# A minibinder against a Stenotrophomonas helix-turn-helix protein

The target is a helix-turn-helix domain-containing protein from Stenotrophomonas.

Target sequence: MPQPKTPATVYGKRLRSARVAKGWTQAQLAERIGMVDSVSGATRVSRYETGTHDPDPATAEALAEALGLPVAYFHATSDVLAEIILVVSQLPASKQRAALERIRELSPKKKEGMTQWD

Starting binder sequence: NEEDEGLTEDEIIEDIANQIPSDVEVLAVKRAKKAKTGKSDEKAEKELIAAIKKKIKLLKKVGGKKALKYLIERLKEEKPDYVPFVKKLIKEVQ

In silico complex, binder last:
């Protein structure tokens, strides 16, 4: 019988969540990115999701494109950050800038009189 | 050196054991959407159930009853809610 697998990765967690949200099996995601053999493709996607293998950069871009998400989503270390990336990525650029300004209002203000370029 | 693409019995068993609960999760999401919206794709659900059964048959062919027990023990640890459904499908393919 198989031995215990490697620990799950952030990338693998995000990939599985995005795929399941689309209602796609691992085989269906593989077909979407051009993996012609559905058995081999499903296995590759499964291994990306469990963290057994990492996709190369071209494959990671294809997966992100198929799922309609920026590559950055898959590397978000917190669930809240991932959701922020997902929501903001779907906005037009002008609304992304407006969202950024709103988020900056939540940040602690710098002390007055401090400069970085003295 | 990189490992050859030839798979051991244990690697095949592990791959199938990971794919079955993933397919069940997709089925559960589809059923939850049906309950909430009233919309369903009966063909897609039937095909997904058939695909899960085919993977269970392959698991049994590769690793026998030990592999089926391995699948169930993993589900008890990771996805206990799936255990009754997968046991039902195991009975249906025997």

Every structure and outcome below comes from computational prediction rather than laboratory measurement.

## 1. Binder positions 25 and 63

With threonine in place of Glu25 and methionine in place of Gly63, the candidate scores below the template, the best design so far, which is initially the starting binder. In helix 1, Glu25 rests against target Val20, while Gly63 in helix 2 grazes target Met1. The candidate has no reliable pose, and either change could be responsible.

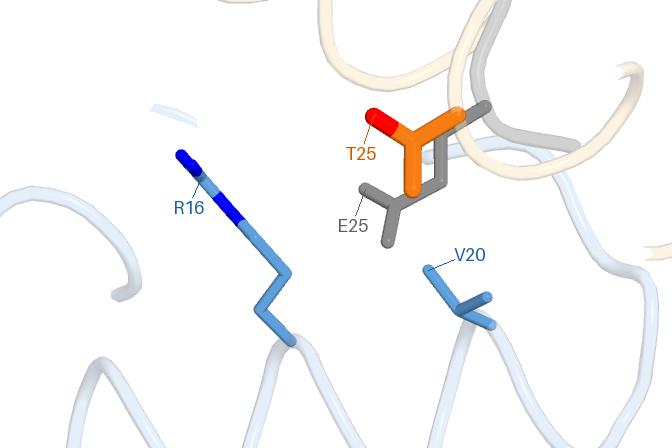
Threonine in place of Glu25 near target Arg16 and Val20, with the old side chain gray, the new one orange and target residues blue. These views use one predicted model apiece and draw its polar contacts as dashes; the discussion ignores those that don't recur across predictions.

## 2. Binder positions 2 and 79

Proline in place of Glu2, with phenylalanine in place of Lys79, gives a better predicted binder and a new template. Neither loop position has a steady target contact beforehand. Afterwards Phe79 only brushes target Arg16, and binder Gln19 leaves target Ala42, so the contacts do not explain the gain.

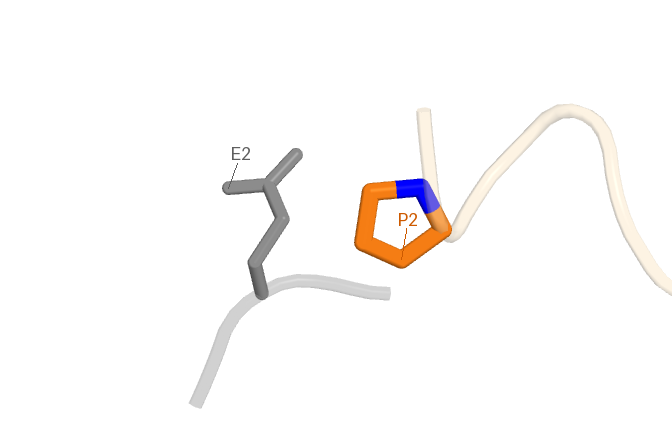
Proline in place of Glu2, with the old binder laid onto the new pose.

## 3. Binder position 21

Leucine in place of Pro21 improves the modelled interface greatly and is carried forward. Both residues merely graze target Arg16 from helix 1. Elsewhere, binder Asn1 gains a hydrogen bond to target Thr43, and binder Glu3 gains a salt bridge to target Arg44 and a backbone hydrogen bond to target Arg47. Binder Val26 leaves target Gly23. Proline disrupts helical hydrogen bonding, so leucine probably acts indirectly, through a more regular helix.

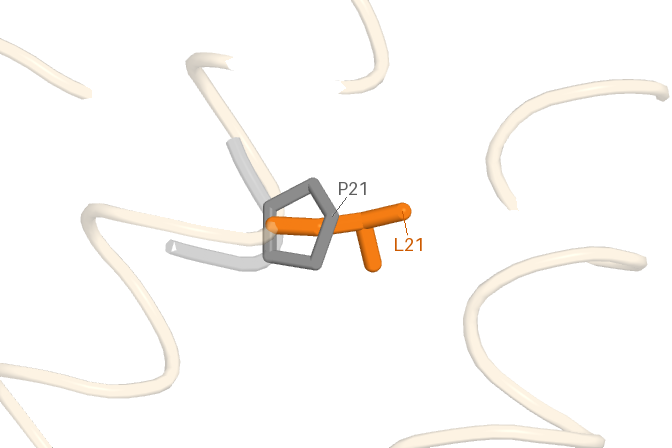
Leucine in place of Pro21, with no target residue close enough to draw.

## 4. Binder positions 23 and 50

The candidate with leucine in place of Asp23 and lysine in place of Ala50 comes out ahead in the prediction and becomes the template. In helix 1, Leu23 packs against target Thr25, which aspartate hardly reaches. Position 50, in helix 2, has no steady contact either way. Nonpolar packing on the threonine is a plausible cause, though the two changes are not separated.

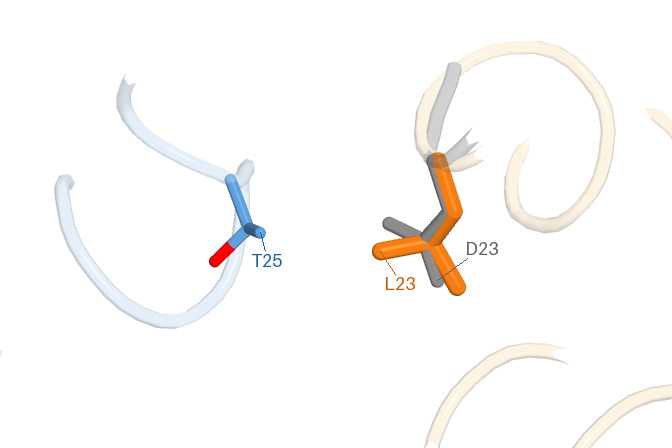
Leucine in place of Asp23, beside target Thr25.

## 5. Binder positions 10 and 66

Serine in place of Asp10 and aspartate in place of Lys66 leave the prediction about level, and the template stays. Asp10, in helix 1, packs on target Met1 and Pro2 and hydrogen-bonds to the Met1 backbone. Lys66, in helix 3, also lies against target Met1. Neither replacement keeps a steady contact, suggesting that these interactions are dispensable.

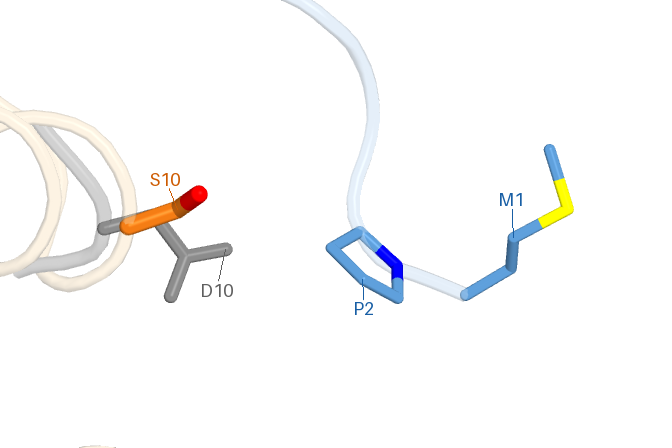
Serine in place of Asp10, near target Met1 and Pro2.

## 6. Binder positions 14 and 23

With methionine in place of Glu14 and alanine in place of Leu23, the modelled interface deteriorates sharply. In helix 1, Glu14 packs on target Pro2 and Lys5, whereas methionine meets Pro2 and Gln3. Ala23 scarcely reaches target Thr25. Binder Asn18 and Gln19 lose target Thr50 and Ser46, respectively, despite new packing elsewhere. Lost bulk at 23 and lost charge near target Lys5 may both matter.

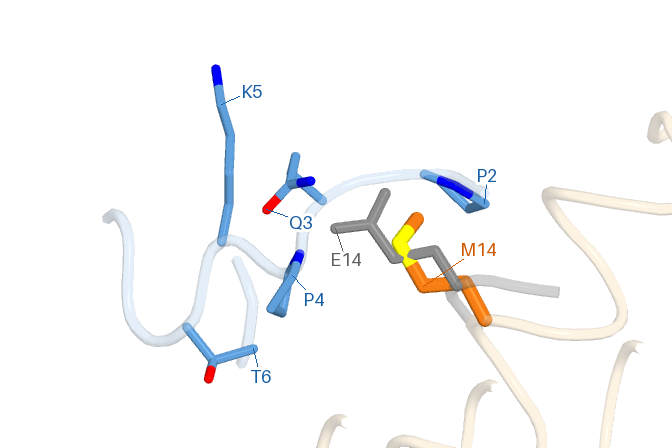
Methionine in place of Glu14, beside target Pro2, Gln3 and Lys5.

## 7. Binder positions 13 and 19

Leucine in place of both Ile13 and Gln19 makes a much poorer predicted binder. In helix 1 of the template, Ile13 covers target Pro2, while Gln19 hydrogen-bonds to target Thr43 and packs on Ser46. A leucine side chain cannot form that bond, which may help explain why the candidate's placement is uncertain.

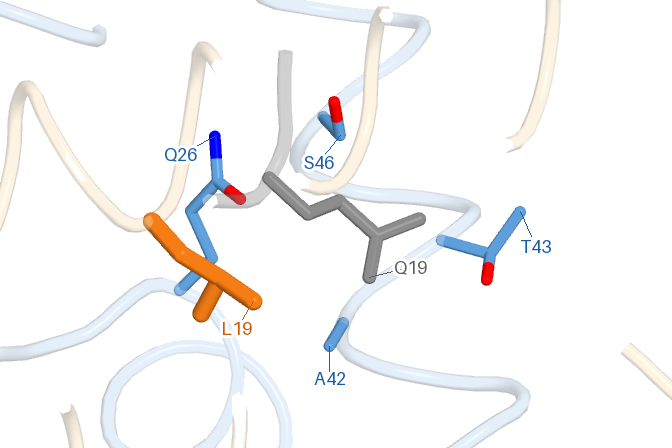
Leucine in place of Gln19 near target Thr43 and Ser46, with the candidate laid onto the template's pose.

## 8. Binder positions 10 and 26

Glutamate in place of Asp10, with alanine in place of Val26, scores far below the template. No dependable pose emerges. Val26, in helix 1, packs on target Trp24, and alanine offers less nonpolar surface. Since the Asp10 contacts appear dispensable, this loss is a reasonable suspect, although the longer glutamate may also interfere.

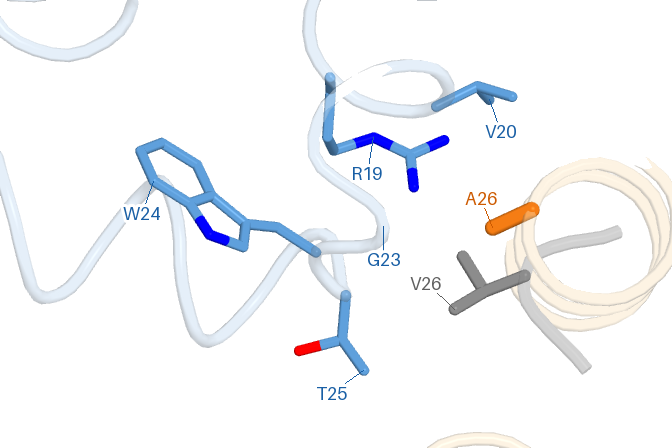
Alanine in place of Val26, near target Gly23 and Trp24.

## 9. Binder positions 26 and 48

The candidate carrying tryptophan in place of Val26 and histidine in place of Leu48 comes out far behind in the prediction. It cannot be placed with confidence. Tryptophan may be too large for valine's spot against target Trp24. Leu48 only skims target Thr25 from helix 2, so a polar residue there might instead disturb the binder's own packing.

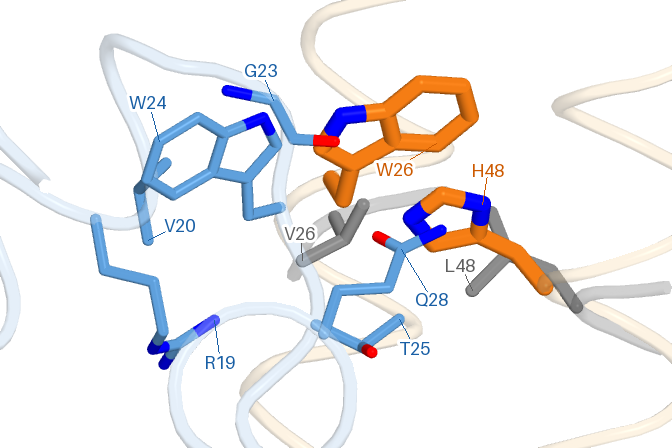
Tryptophan in place of Val26 and histidine in place of Leu48, near target Trp24 and Thr25.

## 10. Binder position 79

Tryptophan in place of Phe79 scores about the same, leaving the template unchanged. The faint contact between this loop position and target Arg16 disappears, so it probably contributes little.

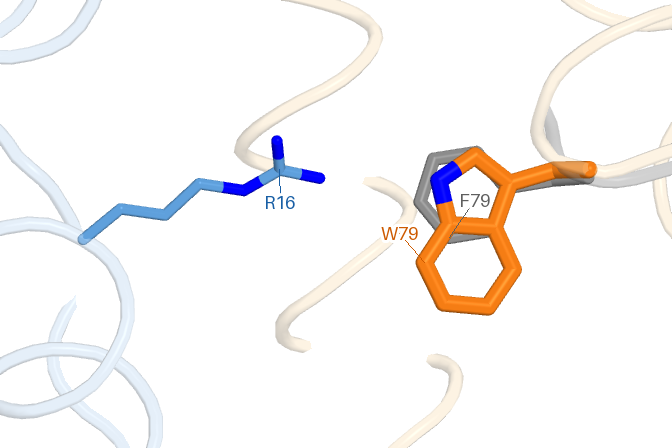
Tryptophan in place of Phe79, near target Arg16.

## 11. Binder positions 48 and 66

Phenylalanine in place of Leu48 and asparagine in place of Lys66 yield a far poorer predicted binder. Yet Phe48 packs more fully on target Thr25, Asn66 keeps the contact with target Met1, and binder Val26 regains target Gly23. The contacts leave this result unexplained.

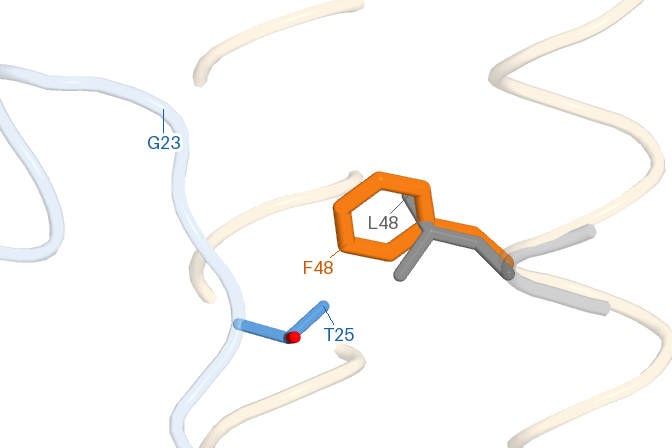
Phenylalanine in place of Leu48, near target Gly23 and Thr25.

## 12. Binder positions 23 and 78

The modelled interface deteriorates severely with proline in place of Leu23 and leucine in place of Glu78. No convincing pose remains. Proline could distort helix 1 where Leu23 meets target Thr25, while leucine cannot form the salt bridge that Glu78 makes from helix 3 to target Lys5.

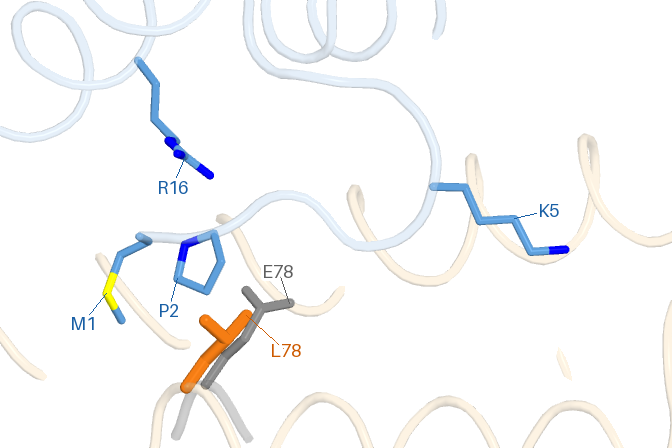
Leucine in place of Glu78, near target Pro2, Lys5 and Arg16.

## 13. Binder positions 10 and 70

With phenylalanine in place of Asp10 and tryptophan in place of Tyr70, the candidate scores far below the template. Asp10 and Tyr70, the latter in helix 3, both touch target Pro2, but neither new ring makes a steady contact. The binder shifts, perhaps to accommodate their bulk. The salt bridge to target Arg47 passes from binder Asp15 to Glu14, and binder Ile13 and Asn18 lose target Pro2 and Thr50, respectively.

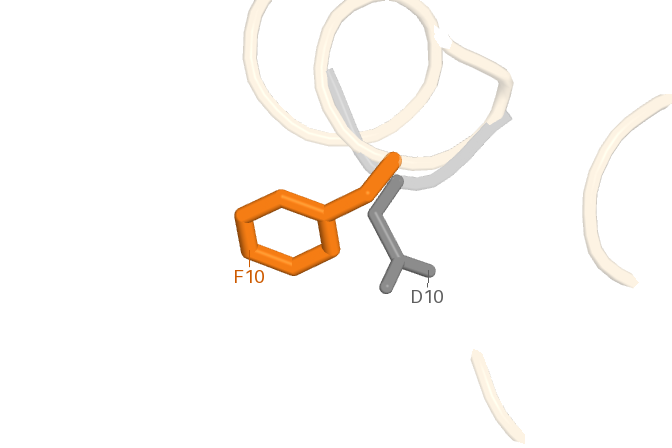
Phenylalanine in place of Asp10, with the old binder laid onto the new pose.

## 14. Binder positions 66 and 70

Valine in place of Lys66 and phenylalanine in place of Tyr70 put the candidate far behind in the prediction. Both keep their packing, on target Met1 and Pro2 respectively, yet the binder moves for reasons these contacts do not reveal. Binder Asp15 trades its salt bridge with target Arg47 for hydrogen bonds to target Thr43, displacing binder Gln19 as that residue's partner. Binder Asn18 again leaves target Thr50.

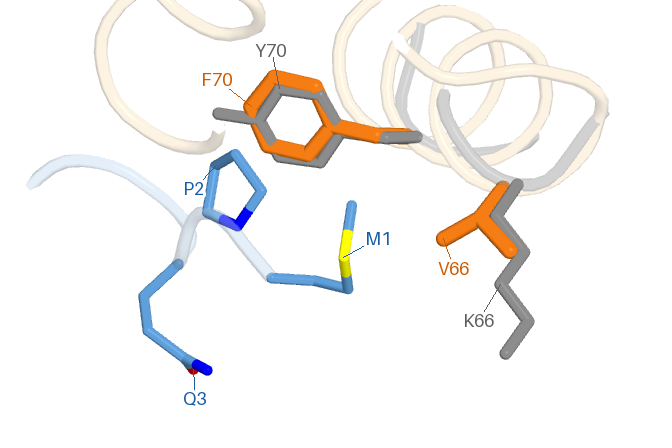
Phenylalanine in place of Tyr70 and valine in place of Lys66 near target Met1, Pro2 and Gln3, with the old binder laid onto the new pose.

## 15. Binder positions 4 and 10

A much poorer predicted binder results from glutamine in place of Asp4 and tryptophan in place of Asp10. Neither replacement contacts the target steadily, and the loop's salt bridge from Asp4 to target Arg47 is gone. The pose shifts much as in candidate 13, with binder Glu14 taking over from Asp15 at that arginine. Both candidates have a ring at position 10, hinting that bulk there is disruptive.

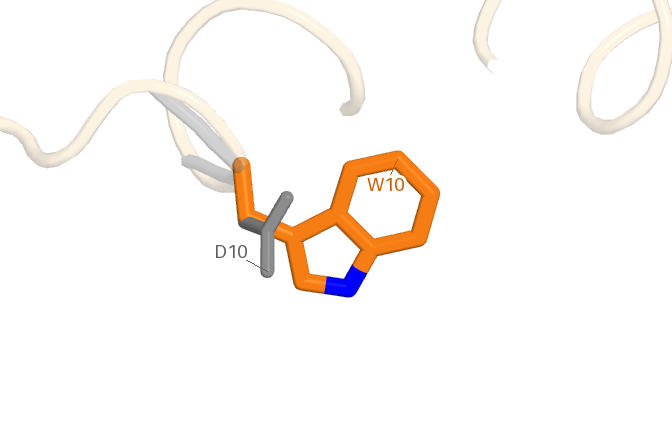
Tryptophan in place of Asp10, with the old binder laid onto the new pose.

## 16. Binder positions 7 and 22

Proline in place of Leu7, with aspartate in place of Ser22, scores far below the template. Its pose is unresolved. Leu7 only grazes target Arg47 from a loop, whereas Ser22 in helix 1 hydrogen-bonds to target Arg19 and Gln26. Aspartate might suit an arginine, but it is larger than serine and lacks its donor hydroxyl. Proline may also constrain the loop.

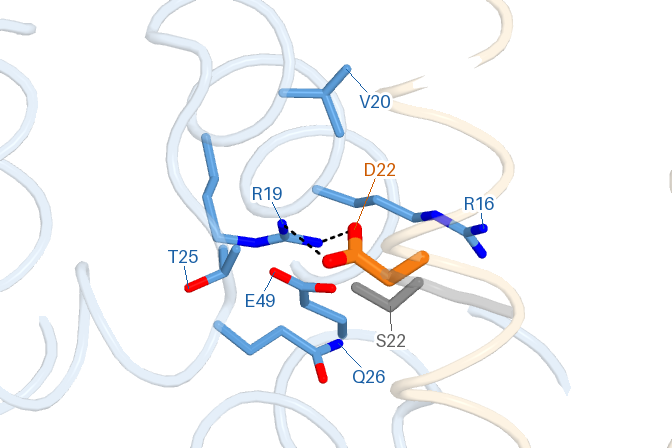
Aspartate in place of Ser22, near target Arg19 and Gln26.

## 17. Binder positions 22 and 25

With arginine in place of Ser22 and alanine in place of Glu25, the modelled interface deteriorates drastically. Again no reliable pose is found. Arginine would bring bulk and like charge toward target Arg19. Alanine cannot supply the salt bridge to target Arg16 that Glu25 makes in this template, and offers less surface to target Val20.

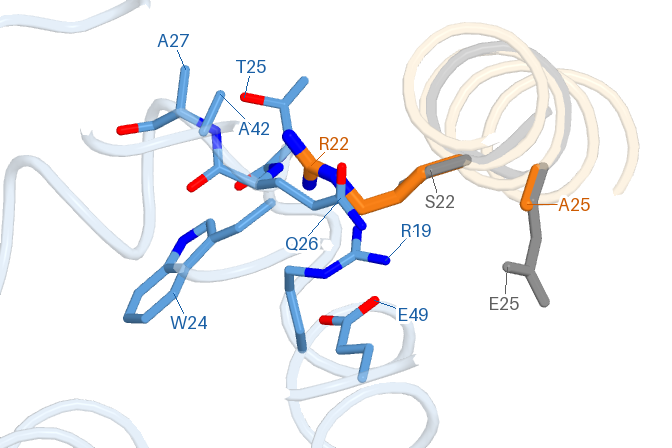
Arginine in place of Ser22 and alanine in place of Glu25 near target Arg19 and Gln26, with the candidate laid onto the template's pose.

## 18. Binder position 25

Tyrosine in place of Glu25 comes out far behind in the prediction. This single change is enough to leave the pose uncertain. Like threonine and alanine before it, tyrosine lacks the negative charge and flexible stem that plausibly let glutamate pair with target Arg16 while lying on Val20.

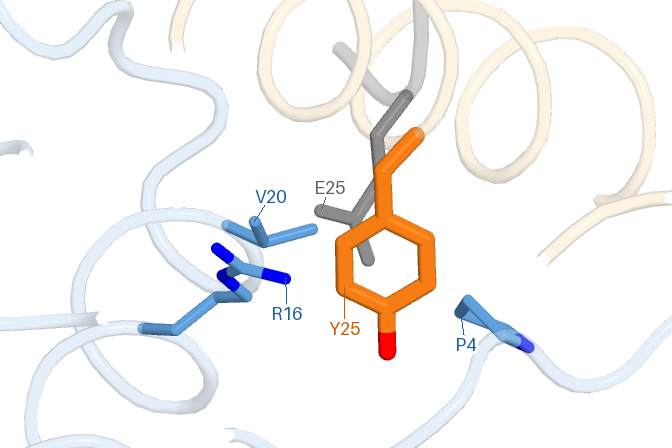
Tyrosine in place of Glu25, near target Arg16 and Val20.

## What the predictions favor

The best design is candidate 4, which carries Pro2, Leu21, Leu23, Lys50 and Phe79. It scores far above the starting binder and has a confidently predicted interface.

Final binder sequence: NPEDEGLTEDEIIEDIANQILSLVEVLAVKRAKKAKTGKSDEKAEKELIKAIKKKIKLLKKVGGKKALKYLIERLKEEFPDYVPFVKKLIKEVQ

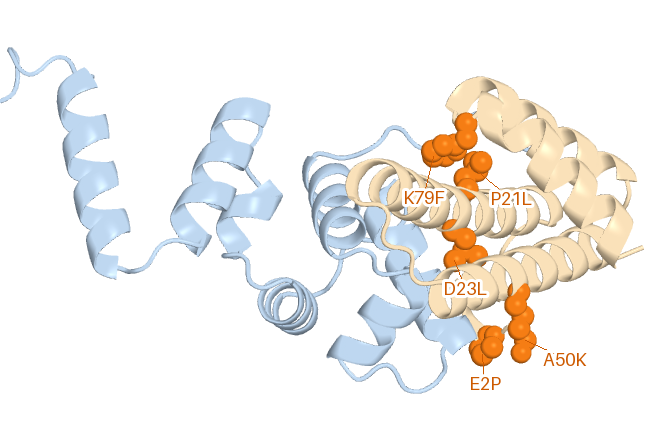
The final complex, with the target pale blue, the binder pale orange and side chains that differ from the start as orange spheres.

The predictions favor a binder whose first helix carries most of the interface, with leucine rather than proline at 21 and glutamate at 25 facing target Arg16 and Val20. Single changes support these two preferences, while those that follow rest on paired changes and modelled contacts.

Acidic side chains suit the target's basic surface: binder Asp4 and Asp15 meet target Arg47, and binder Glu14 and Glu78 flank target Lys5. Moderately sized nonpolar residues fit at binder positions 13, 23 and 26, against target Pro2, Thr25 and Trp24, respectively. Neutral polar residues fit between them, with binder Asn18 on target Thr50, binder Gln19 bonding to target Thr43, and the small binder Ser22 bonding to target Arg19 and Gln26.

The predictions disfavor proline at binder positions 21 and 23 and any tested replacement of Glu25. Less certainly, they disfavor bulky rings at 10, larger charged residues at 22, and replacing Val26, Leu48 or Tyr70. Added contacts do not guarantee a better predicted binder when the rest of the first helix loses its partners.